Designing a nanobody against a Herbidospora GAF domain-containing protein

The target is a GAF domain-containing protein from Herbidospora, possibly just one domain of it: MSGPGVEFLLANVLQGVADLSGVDGAALRLLDDTDRLRMVGATDEDGWVLERAGCSALSVPLIEGREVIGELTLYTHERHEWSRSEVEKGARLGELVVVALEAMAGGRTESSASGQVR

The starting binder is a nanobody, numbered sequentially along its chain: QVQLVESGGGLVQAGGSLRLSCAASGFTLSKYNVWWYRQAPGKEREWVAAIFSGTGVTWYADSVKGRFTISRDNAKNTVYLQMNSLKPEDTAVYYCNVLEYLEGGDAPRYWGQGTQVTVSA

Structure prediction before any mutation:
């Protein structure tokens, strides 16, 4: 398990995203080196409710430059129809999540764009 | 068998239009987020557009916004990419893919074989 500081920051960012969106939770997936999205954080224990009856999810691609690096998912535990304004807010929050991820990576190493520790 | 097949590529003059298809067999495409990517010779693969499951929300790269439209026909289990006002820089192999969300939250990606689009000056 990585240090508690990184996990704490992710949990707070995702809780903030959920609160600002007015949804029940949020989940973050990042692309790994095998072209798979891996769950790296969520606001609750199962982190994903796509297959649950009565749940709704809005997924937002996370873009860095011209590259998709992950996916932010906002979800409700009840059926919900997503308005255009909610979709736009989700997109803006996705951009903020990308900025936060870059800051977390930069905070661990000053010399690497990938965020690798020396 | 789970399969994605792109079609509809070809040669077109600049300013022209093409409609690409991404047809699925072996699974229900509308339950998945469907992505279009493209790769020009000597360049890295880049994202073009996506249509997300459930909501039907569409997303576009800045380079194609206003010219390309992604849509879904659930009866035909197919996603389309309508490409208008084509430019030579749109020349690429176009791929569709889906993410299969697994228990535990991971989502592997499944790619089609691609279809060539060539836009002549």
């Amino acid at each position: 398990m990585s240090g508690p500081g990184v996990e704490f920051l992710l949990a707070n960012v995702l809780q903030g995203v959920a609160d600002l969106s007015g949804v029940d939770g949020a989940a973050l997936r990042l692309l790994d080196d095998t072209d798979r999205l891996r769950m790296v954080g969520a606001t609750d224990e199962d982190g994903w409710v796509l297959e649950r009856a009565g749940c709704s999810a809005l997924s937002v691609p996370l873009i860095e430059g011209r590259e998709v690096i992950g996916e932010l998912t906002l979800y409700t535990h009840e059926r919900h129809e997503w308005s255009r304004s909610e979709v736009e807010k989700g997109a803006r929050l996705g951009e903020l999540v990308v900025v936060a991820l870059e800051a977390m990576a930069g905070g661990r190493t000053e010399s690497s764009a990938s965020g690798q520790v020396r | 068998q789970v399969q994605l097949v792109e079609s509809g590529g070809g040669l077109v003059q600049a300013g022209g239009s093409l409609r690409l298809s991404c047809a699925a067999s072996g699974f229900t495409l509308s339950k998945y987020n469907v992505w279009w990517y493209r790769q020009a010779p000597g360049k890295e693969r880049e994202w073009v557009a996506a249509i997300f499951s459930g909501t039907g929300v569409t997303w576009y790269a800045d380079s194609v916004k206003g010219r390309f439209t992604i849509s879904r026909d659930n009866a035909k289990n197919t996603v389309y990419l309508q490409m208008n006002s084509l430019k030579p820089e749109d020349t690429a192999v176009y791929y569709c893919n889906v993410l299969e969300y697994l228990e535990g939250g991971d989502a592997p990606r499944y790619w089609g074989q691609g279809t060539q689009v060539t836009v002549s000056a």

All structures and binding effects described here are predicted by computation, and none has been measured.

What happens with G105Y, which puts a large ring on a CDR3 glycine whose backbone hydrogen-bonds to target R29? The replacement is predicted to improve binding, and this design becomes the current lead. Y105 itself makes no lasting contact with the target. Elsewhere, binder E46 now packs against target R66 and binder R109 against target L31, while binder D106 loses a hydrogen bond to the backbone of target M39. The benefit may be indirect, since replacing a glycine restricts the shapes a loop can take.

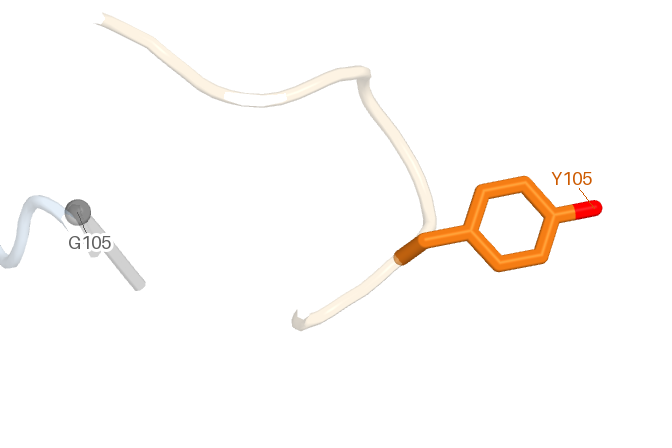
G105Y is shown with no target residue near enough to draw; in close-ups the old side chain is gray, the new one orange and target residues blue. In every panel, a dashed line is a polar contact in that particular model; the discussion ignores those that don't recur across predictions.

How does L99F fare, enlarging a CDR3 leucine that rests against target L37 and E71? Predicted binding is essentially unchanged, so the current lead keeps L99. The phenylalanine touches target L31, R36 and L37, and gains elsewhere include a backbone hydrogen bond between binder W47 and target R66. This partly hydrophobic patch seems to have room for a ring, but the added contacts bring no clear advantage.

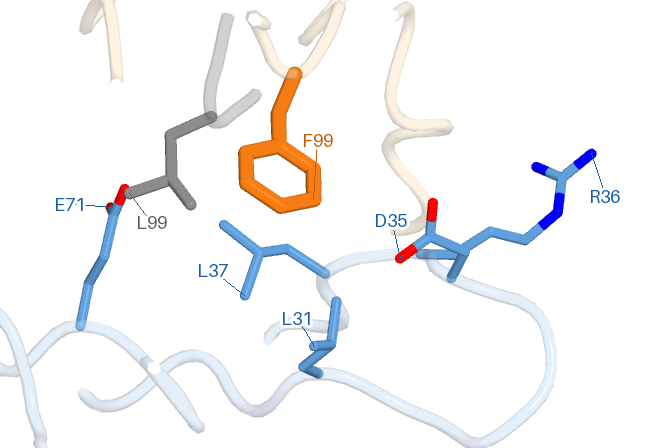
L99F is shown with target L31, R36, L37 and E71.

What about W35V+D106H+P108R? In CDR1, W35 lies against target P61 and V68. In CDR3, D106 forms salt bridges with target R36 and R38, and P108 touches target D35 and R36. The combination is predicted to impair binding severely, and no reliable bound arrangement emerges. A shrunken hydrophobic contact, a lost negative charge or an arginine near target R36 could each be responsible.

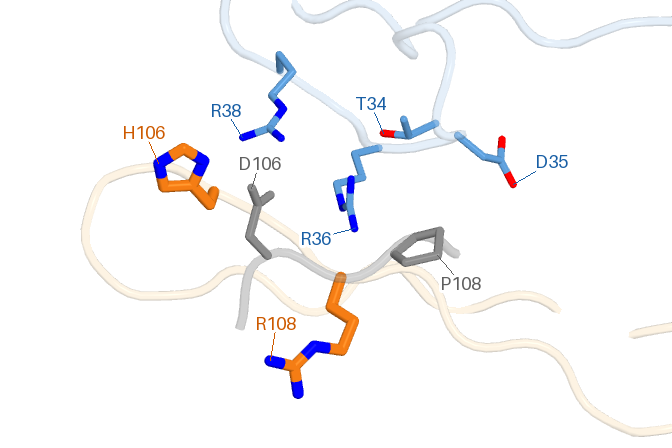
D106H+P108R is shown with target T34, D35, R36 and R38.

What does F52G+D106S+R109I do? F52 in CDR2 covers target S59, V60 and P61, and D106 pairs with the two target arginines. R109 in CDR3 touches target L31 and holds target D35 through a salt bridge and a backbone hydrogen bond. Predicted binding is greatly reduced, leaving the nanobody's placement uncertain. Removing a ring and two charges at once probably costs too much, though their shares cannot be separated.

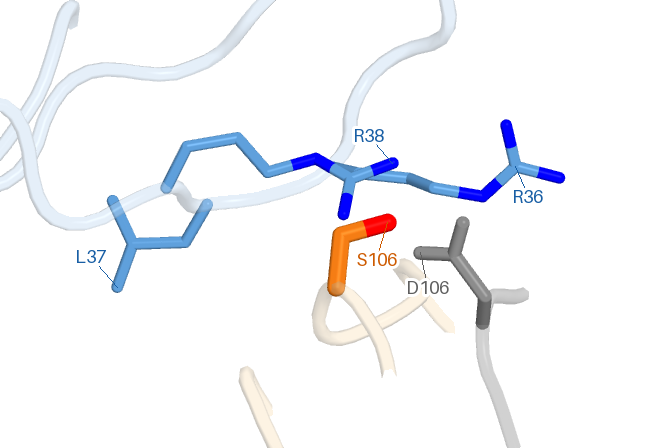
D106S is shown with target R36, L37 and R38.

How does CDR3 respond to L99R+E100Y+A107H? L99 sits against target L37 and E71, whereas E100 only grazes target L37 and A107 target R36. This design is predicted to destabilize the complex greatly and yields no trustworthy structure. All three side chains grow, so crowding is plausible, as is a penalty for putting a charge against a target leucine.

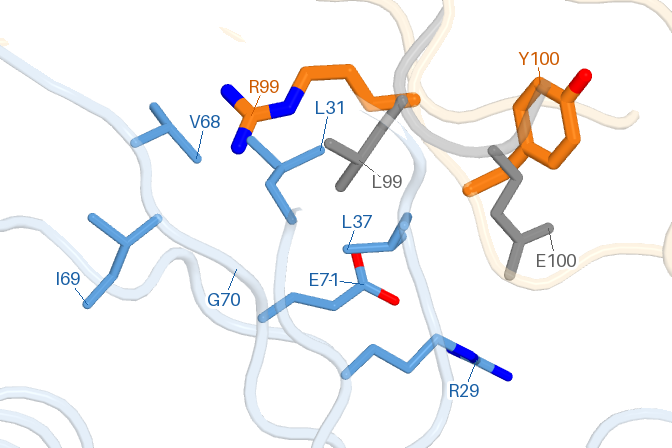
L99R+E100Y is shown with target R29, L31, L37 and E71.

What follows from P108V alone, at the CDR3 proline that meets target D35 and R36? It is predicted to impair binding heavily, and the model cannot settle where the nanobody sits. Valine is similar in size and also nonpolar, which suggests that proline's restraint on the backbone is what matters here.

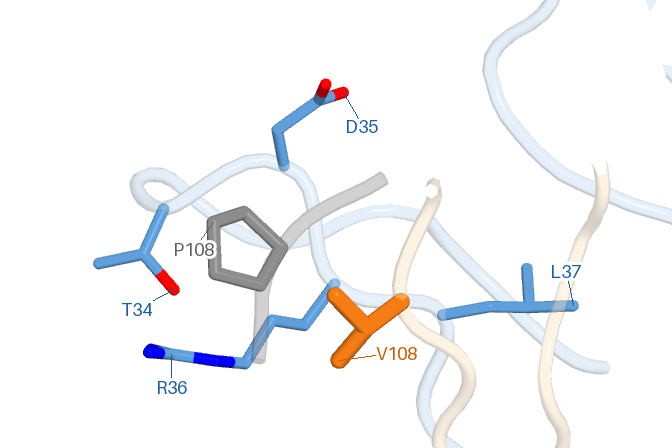
P108V is shown with target T34, D35, R36 and L37.

What is the effect of F52Y, which adds a hydroxyl to the CDR2 ring lying over target S59, V60 and P61? Predicted binding is sharply reduced, with no dependable complex to inspect. The hydroxyl may find neither room nor a hydrogen-bonding partner where the ring places it.

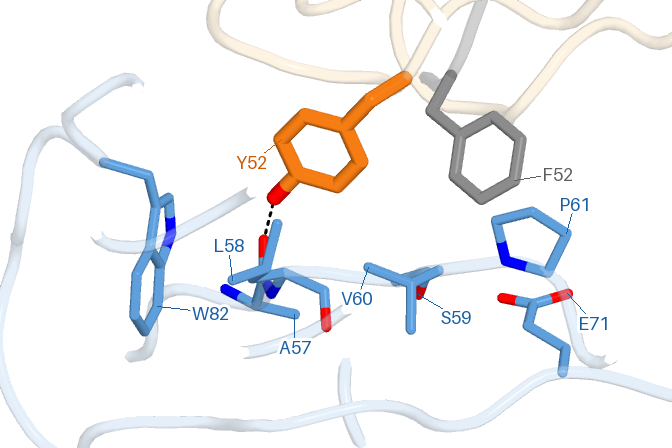
F52Y is shown with target S59, V60, P61 and their neighbors.

And D106G, which removes the CDR3 side chain paired with target R36 and R38? It is predicted to impair binding, though less drastically. G106 has no persistent contact. Binder F52 and Y101 gain some packing, but binder R109 leaves target L31, and both R109 and framework W111 lose hydrogen bonds to target D35. The lost charge and added flexibility may together loosen this end of the loop.

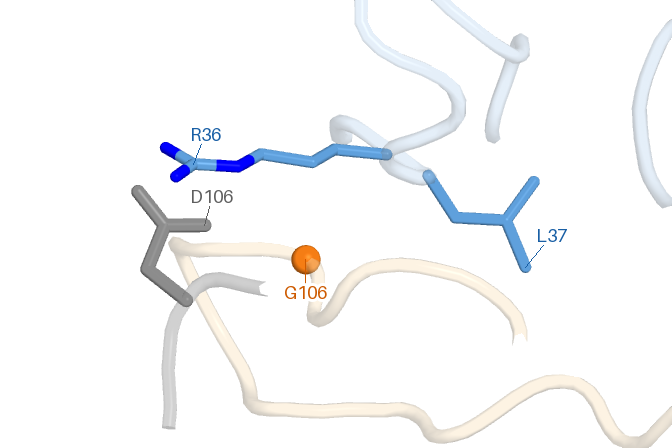
D106G is shown with target R36 and L37.

How does T55V turn out, at a CDR2 threonine that leans on target L58? The replacement is predicted to destabilize the complex severely, and the binding arrangement is unresolved. Valine keeps the branched shape and might seem a good partner for leucine, so the packing does not explain the result. Perhaps the threonine hydroxyl helps to shape the CDR2 turn.

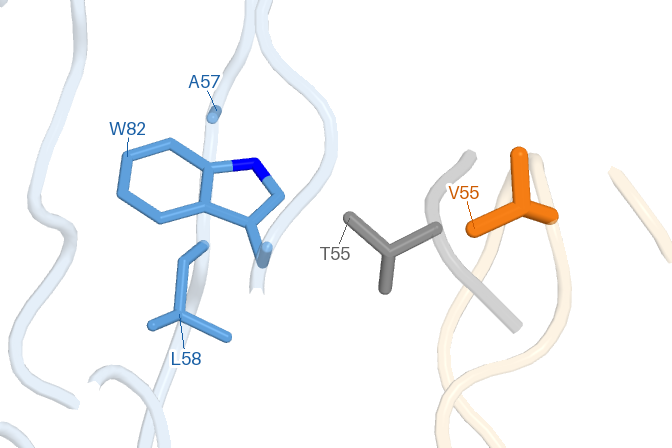
T55V is shown with target A57, L58 and W82.

What comes of W35Y+F52W+P108R? Binder W35 and F52 flank target P61, with W35 also reaching V68 and F52 reaching S59 and V60, while P108 meets target D35 and R36. Predicted binding is much reduced, and no convincing placement is found. The aromatic rings may not be interchangeable, but the design also gives up P108, whose replacement is costly by itself.

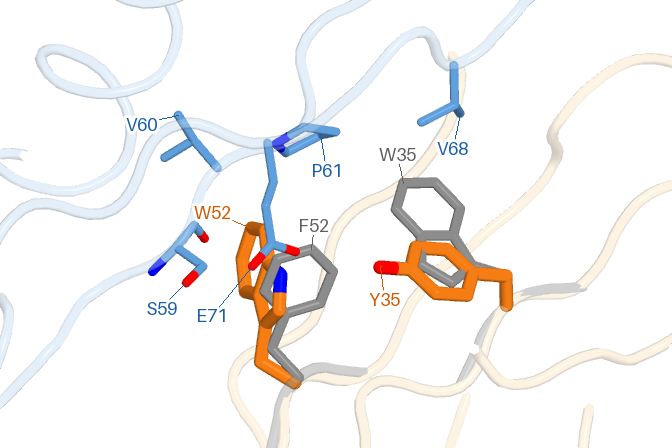
W35Y+F52W is shown with target S59, V60, P61, V68 and E71.

What if F52S puts a small polar group in place of the ring on target S59, V60 and P61? This is predicted to impair binding greatly, leaving no clear bound structure. Serine probably surrenders the ring's packing without supplying a useful substitute in this setting.

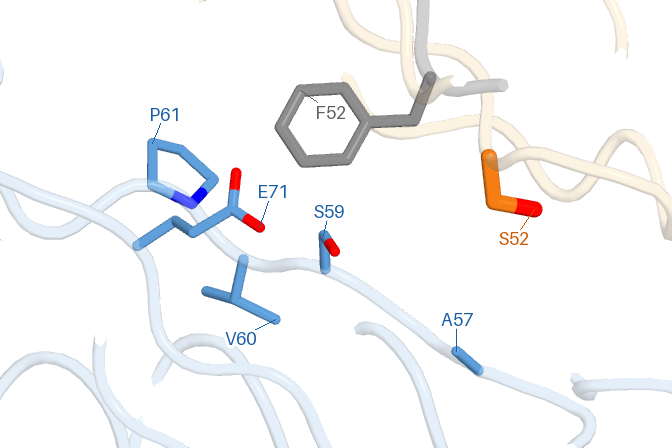
F52S is shown with target A57, S59, V60, P61 and E71.

Where does D106Y lead, exchanging the acidic partner of target R36 and R38 for an aromatic residue? The exchange is predicted to destabilize the complex greatly, and the new contacts cannot be read with confidence. Tyrosine can stack against arginine, but that apparently does not make up for the salt bridges of the current lead.

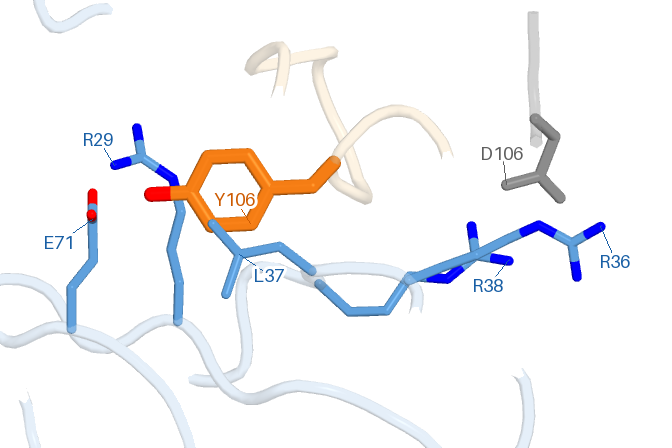
D106Y is shown with target R29, R36, L37 and R38.

What results from N33K+L99I+A107T? N33 in CDR1 hydrogen-bonds to target E71, L99 contacts target L37 and E71, and A107 brushes target R36. Predicted binding is severely reduced, and the nanobody has no well-defined position. Lysine could in principle pair with the glutamate, but it may be too long, and the two new beta-branched residues could also disturb CDR3.

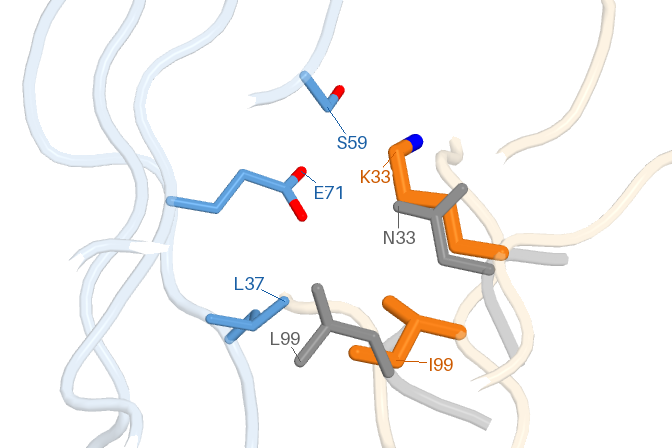
N33K+L99I is shown with target L37, S59 and E71.

How about N33S alone, a shorter polar replacement for the asparagine bonded to target E71? It is predicted to impair binding strongly, with no reliable geometry for the complex. Serine can also donate a hydrogen bond, so the likely difference is the reach and orientation of the asparagine amide.

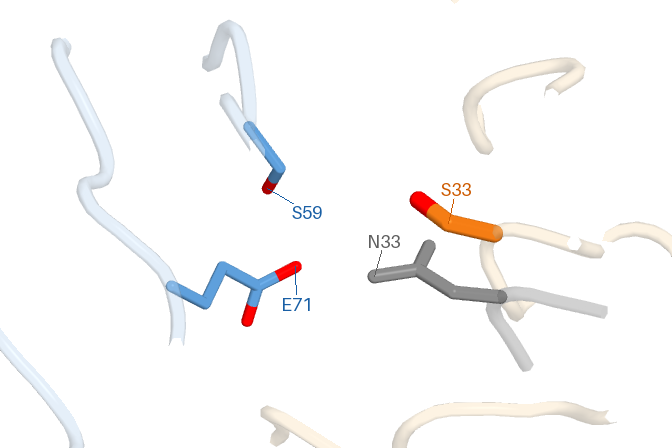
N33S is shown with target S59 and E71.

What happens when A107E+P108R+R109H rewrites a continuous stretch of CDR3? A107 lightly touches target R36, P108 rests on target D35 and R36, and R109 contacts target L31 and pairs with D35. The design is predicted to destabilize the complex severely and gives no credible binding mode. Losing the proline and the salt bridge may both contribute.

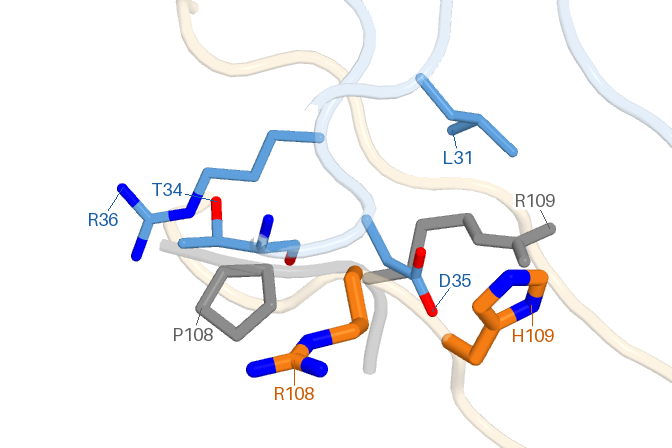
P108R+R109H is shown with target L31, T34, D35 and R36.

What does V57I bring, adding one carbon to a CDR2 side chain that touches V87 in a target helix? Predicted binding is improved, and G105Y+V57I becomes the current lead. I57 still meets target V87, while binder R109 loses its contact with target L31 and binder W111 its hydrogen bond to target D35. Isoleucine may fill the hydrophobic space better, although the contacts alone do not explain the gain.

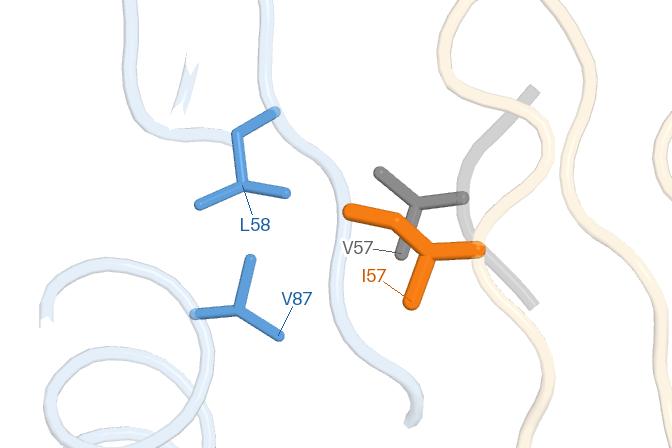
V57I is shown with target L58 and V87.

How does this lead respond to D106N+P108Y+R109N? Here D106 only skims target R36, P108 packs against that arginine, and R109 keeps its salt bridge and backbone hydrogen bond with target D35. The replacements are predicted to impair binding greatly. The nanobody shifts, N106 and Y108 make no sustained contact, and N109 touches target D35 and bonds to its backbone without a charge pair. Binder Y101 gains contacts, but binder E100 loses a salt bridge to target R29, and binder W35 and W47 lose some packing. A reshaped CDR3 may be disturbing the wider interface.

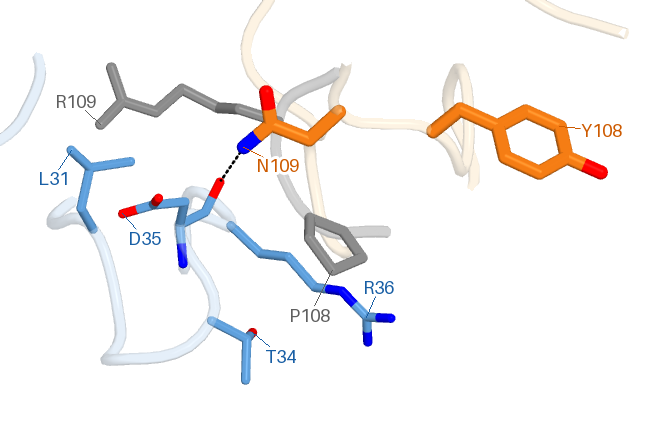
P108Y+R109N is shown with target L31, T34, D35 and R36.

What about T55S, which trims a methyl group from a threonine now in only faint contact with target A57, L58 and W82? Predicted binding is greatly reduced. S55 has no stable contact, the nanobody moves, and binder E100 loses its salt bridge to target R29, although binder A107, R109 and W111 regain contacts. Taken with T55V, this suggests that CDR2 needs both the hydroxyl and the branch of threonine.

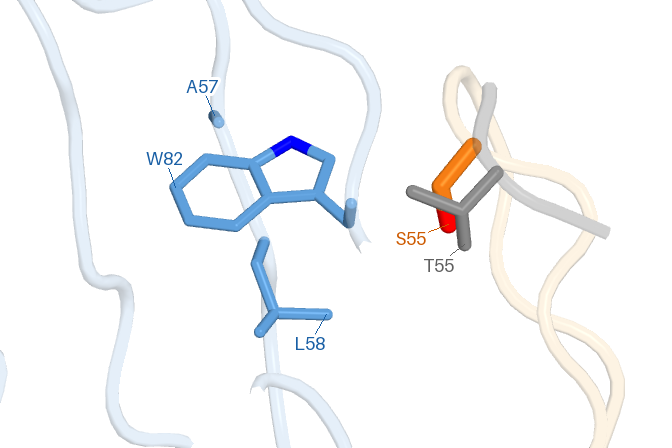
T55S is shown with target A57, L58 and W82.

What does F52N+D106Y+R109D do? F52 covers target S59, V60 and P61, D106 just reaches target R36, and R109 is paired with target D35. The combination is predicted to stabilize the complex, and it becomes the current lead. The nanobody shifts, and N52 packs against target S59 and hydrogen-bonds to its backbone, while Y106 and D109 hold no lasting contacts. Framework R45 now supplies the salt bridge to target D35, and binder I57 reaches target L58. Framework W47 trades packing on target R66 for P61, and binder W35 leaves target I63.

The shift may let new interactions substitute for old ones. D106Y, so costly on its own earlier, is perhaps tolerated because D106 no longer has salt bridges to lose. None of the three replacements can be credited separately.

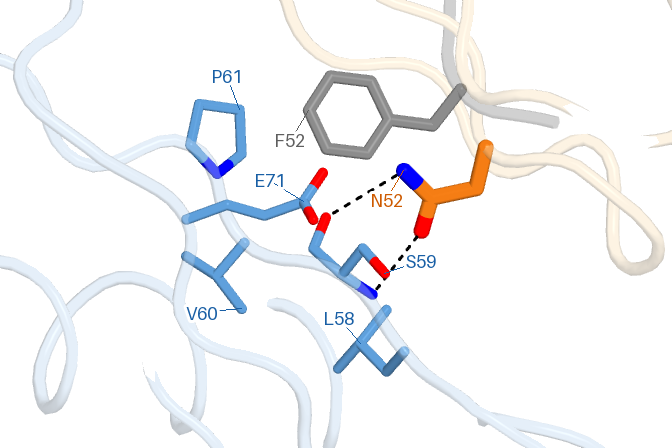
F52N is shown with target L58, S59, V60, P61 and E71.

The best design overall carries F52N+V57I+G105Y+D106Y+R109D. Its predicted binding is greatly improved over the start, and its interface is modelled with confidence. Its sequence is: QVQLVESGGGLVQAGGSLRLSCAASGFTLSKYNVWWYRQAPGKEREWVAAINSGTGITWYADSVKGRFTISRDNAKNTVYLQMNSLKPEDTAVYYCNVLEYLEGYYAPDYWGQGTQVTVSA

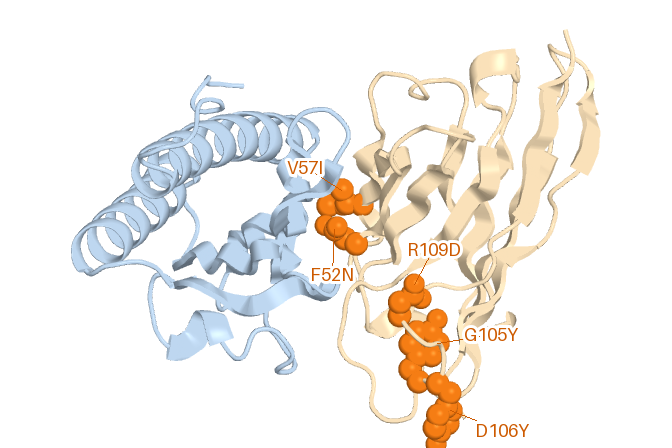
The whole final complex is shown with the target pale blue, the binder pale orange and the side chains that differ from the start as orange spheres.

For this target, the predictions favor a hydrophobic center built from large side chains. Binder W35, Y37 and W47 together cover target P61, I63 and V68, while W59 spans the target strand from L58 to P61 and the helix residues V87 and A91. Of these binder positions only 35 is varied, and never alone, so their role is inferred from contacts. Isoleucine is preferred to valine at binder position 57, and position 99 accepts leucine or phenylalanine against target L37.

Around that center, the predictions favor well-placed polar groups: binder N33 for target E71 and, alongside Y106 and D109, binder N52 for the backbone of target S59. In the final model, binder R45, E46 and E100 pair with target D35, R66 and R29, respectively. Binder W111 also hydrogen-bonds to target D35, and binder Y101 to target D32 and R38. Threonine at 55, tyrosine at 105 and proline at 108 are favored as well, possibly for the shape they give the binder's loops.

The predictions argue against shortening N33, replacing T55 or P108, or putting tyrosine or serine alone at position 52. They also discourage removing a salt bridge unless another residue can take over, so each replacement is best judged against the contacts of the design that receives it.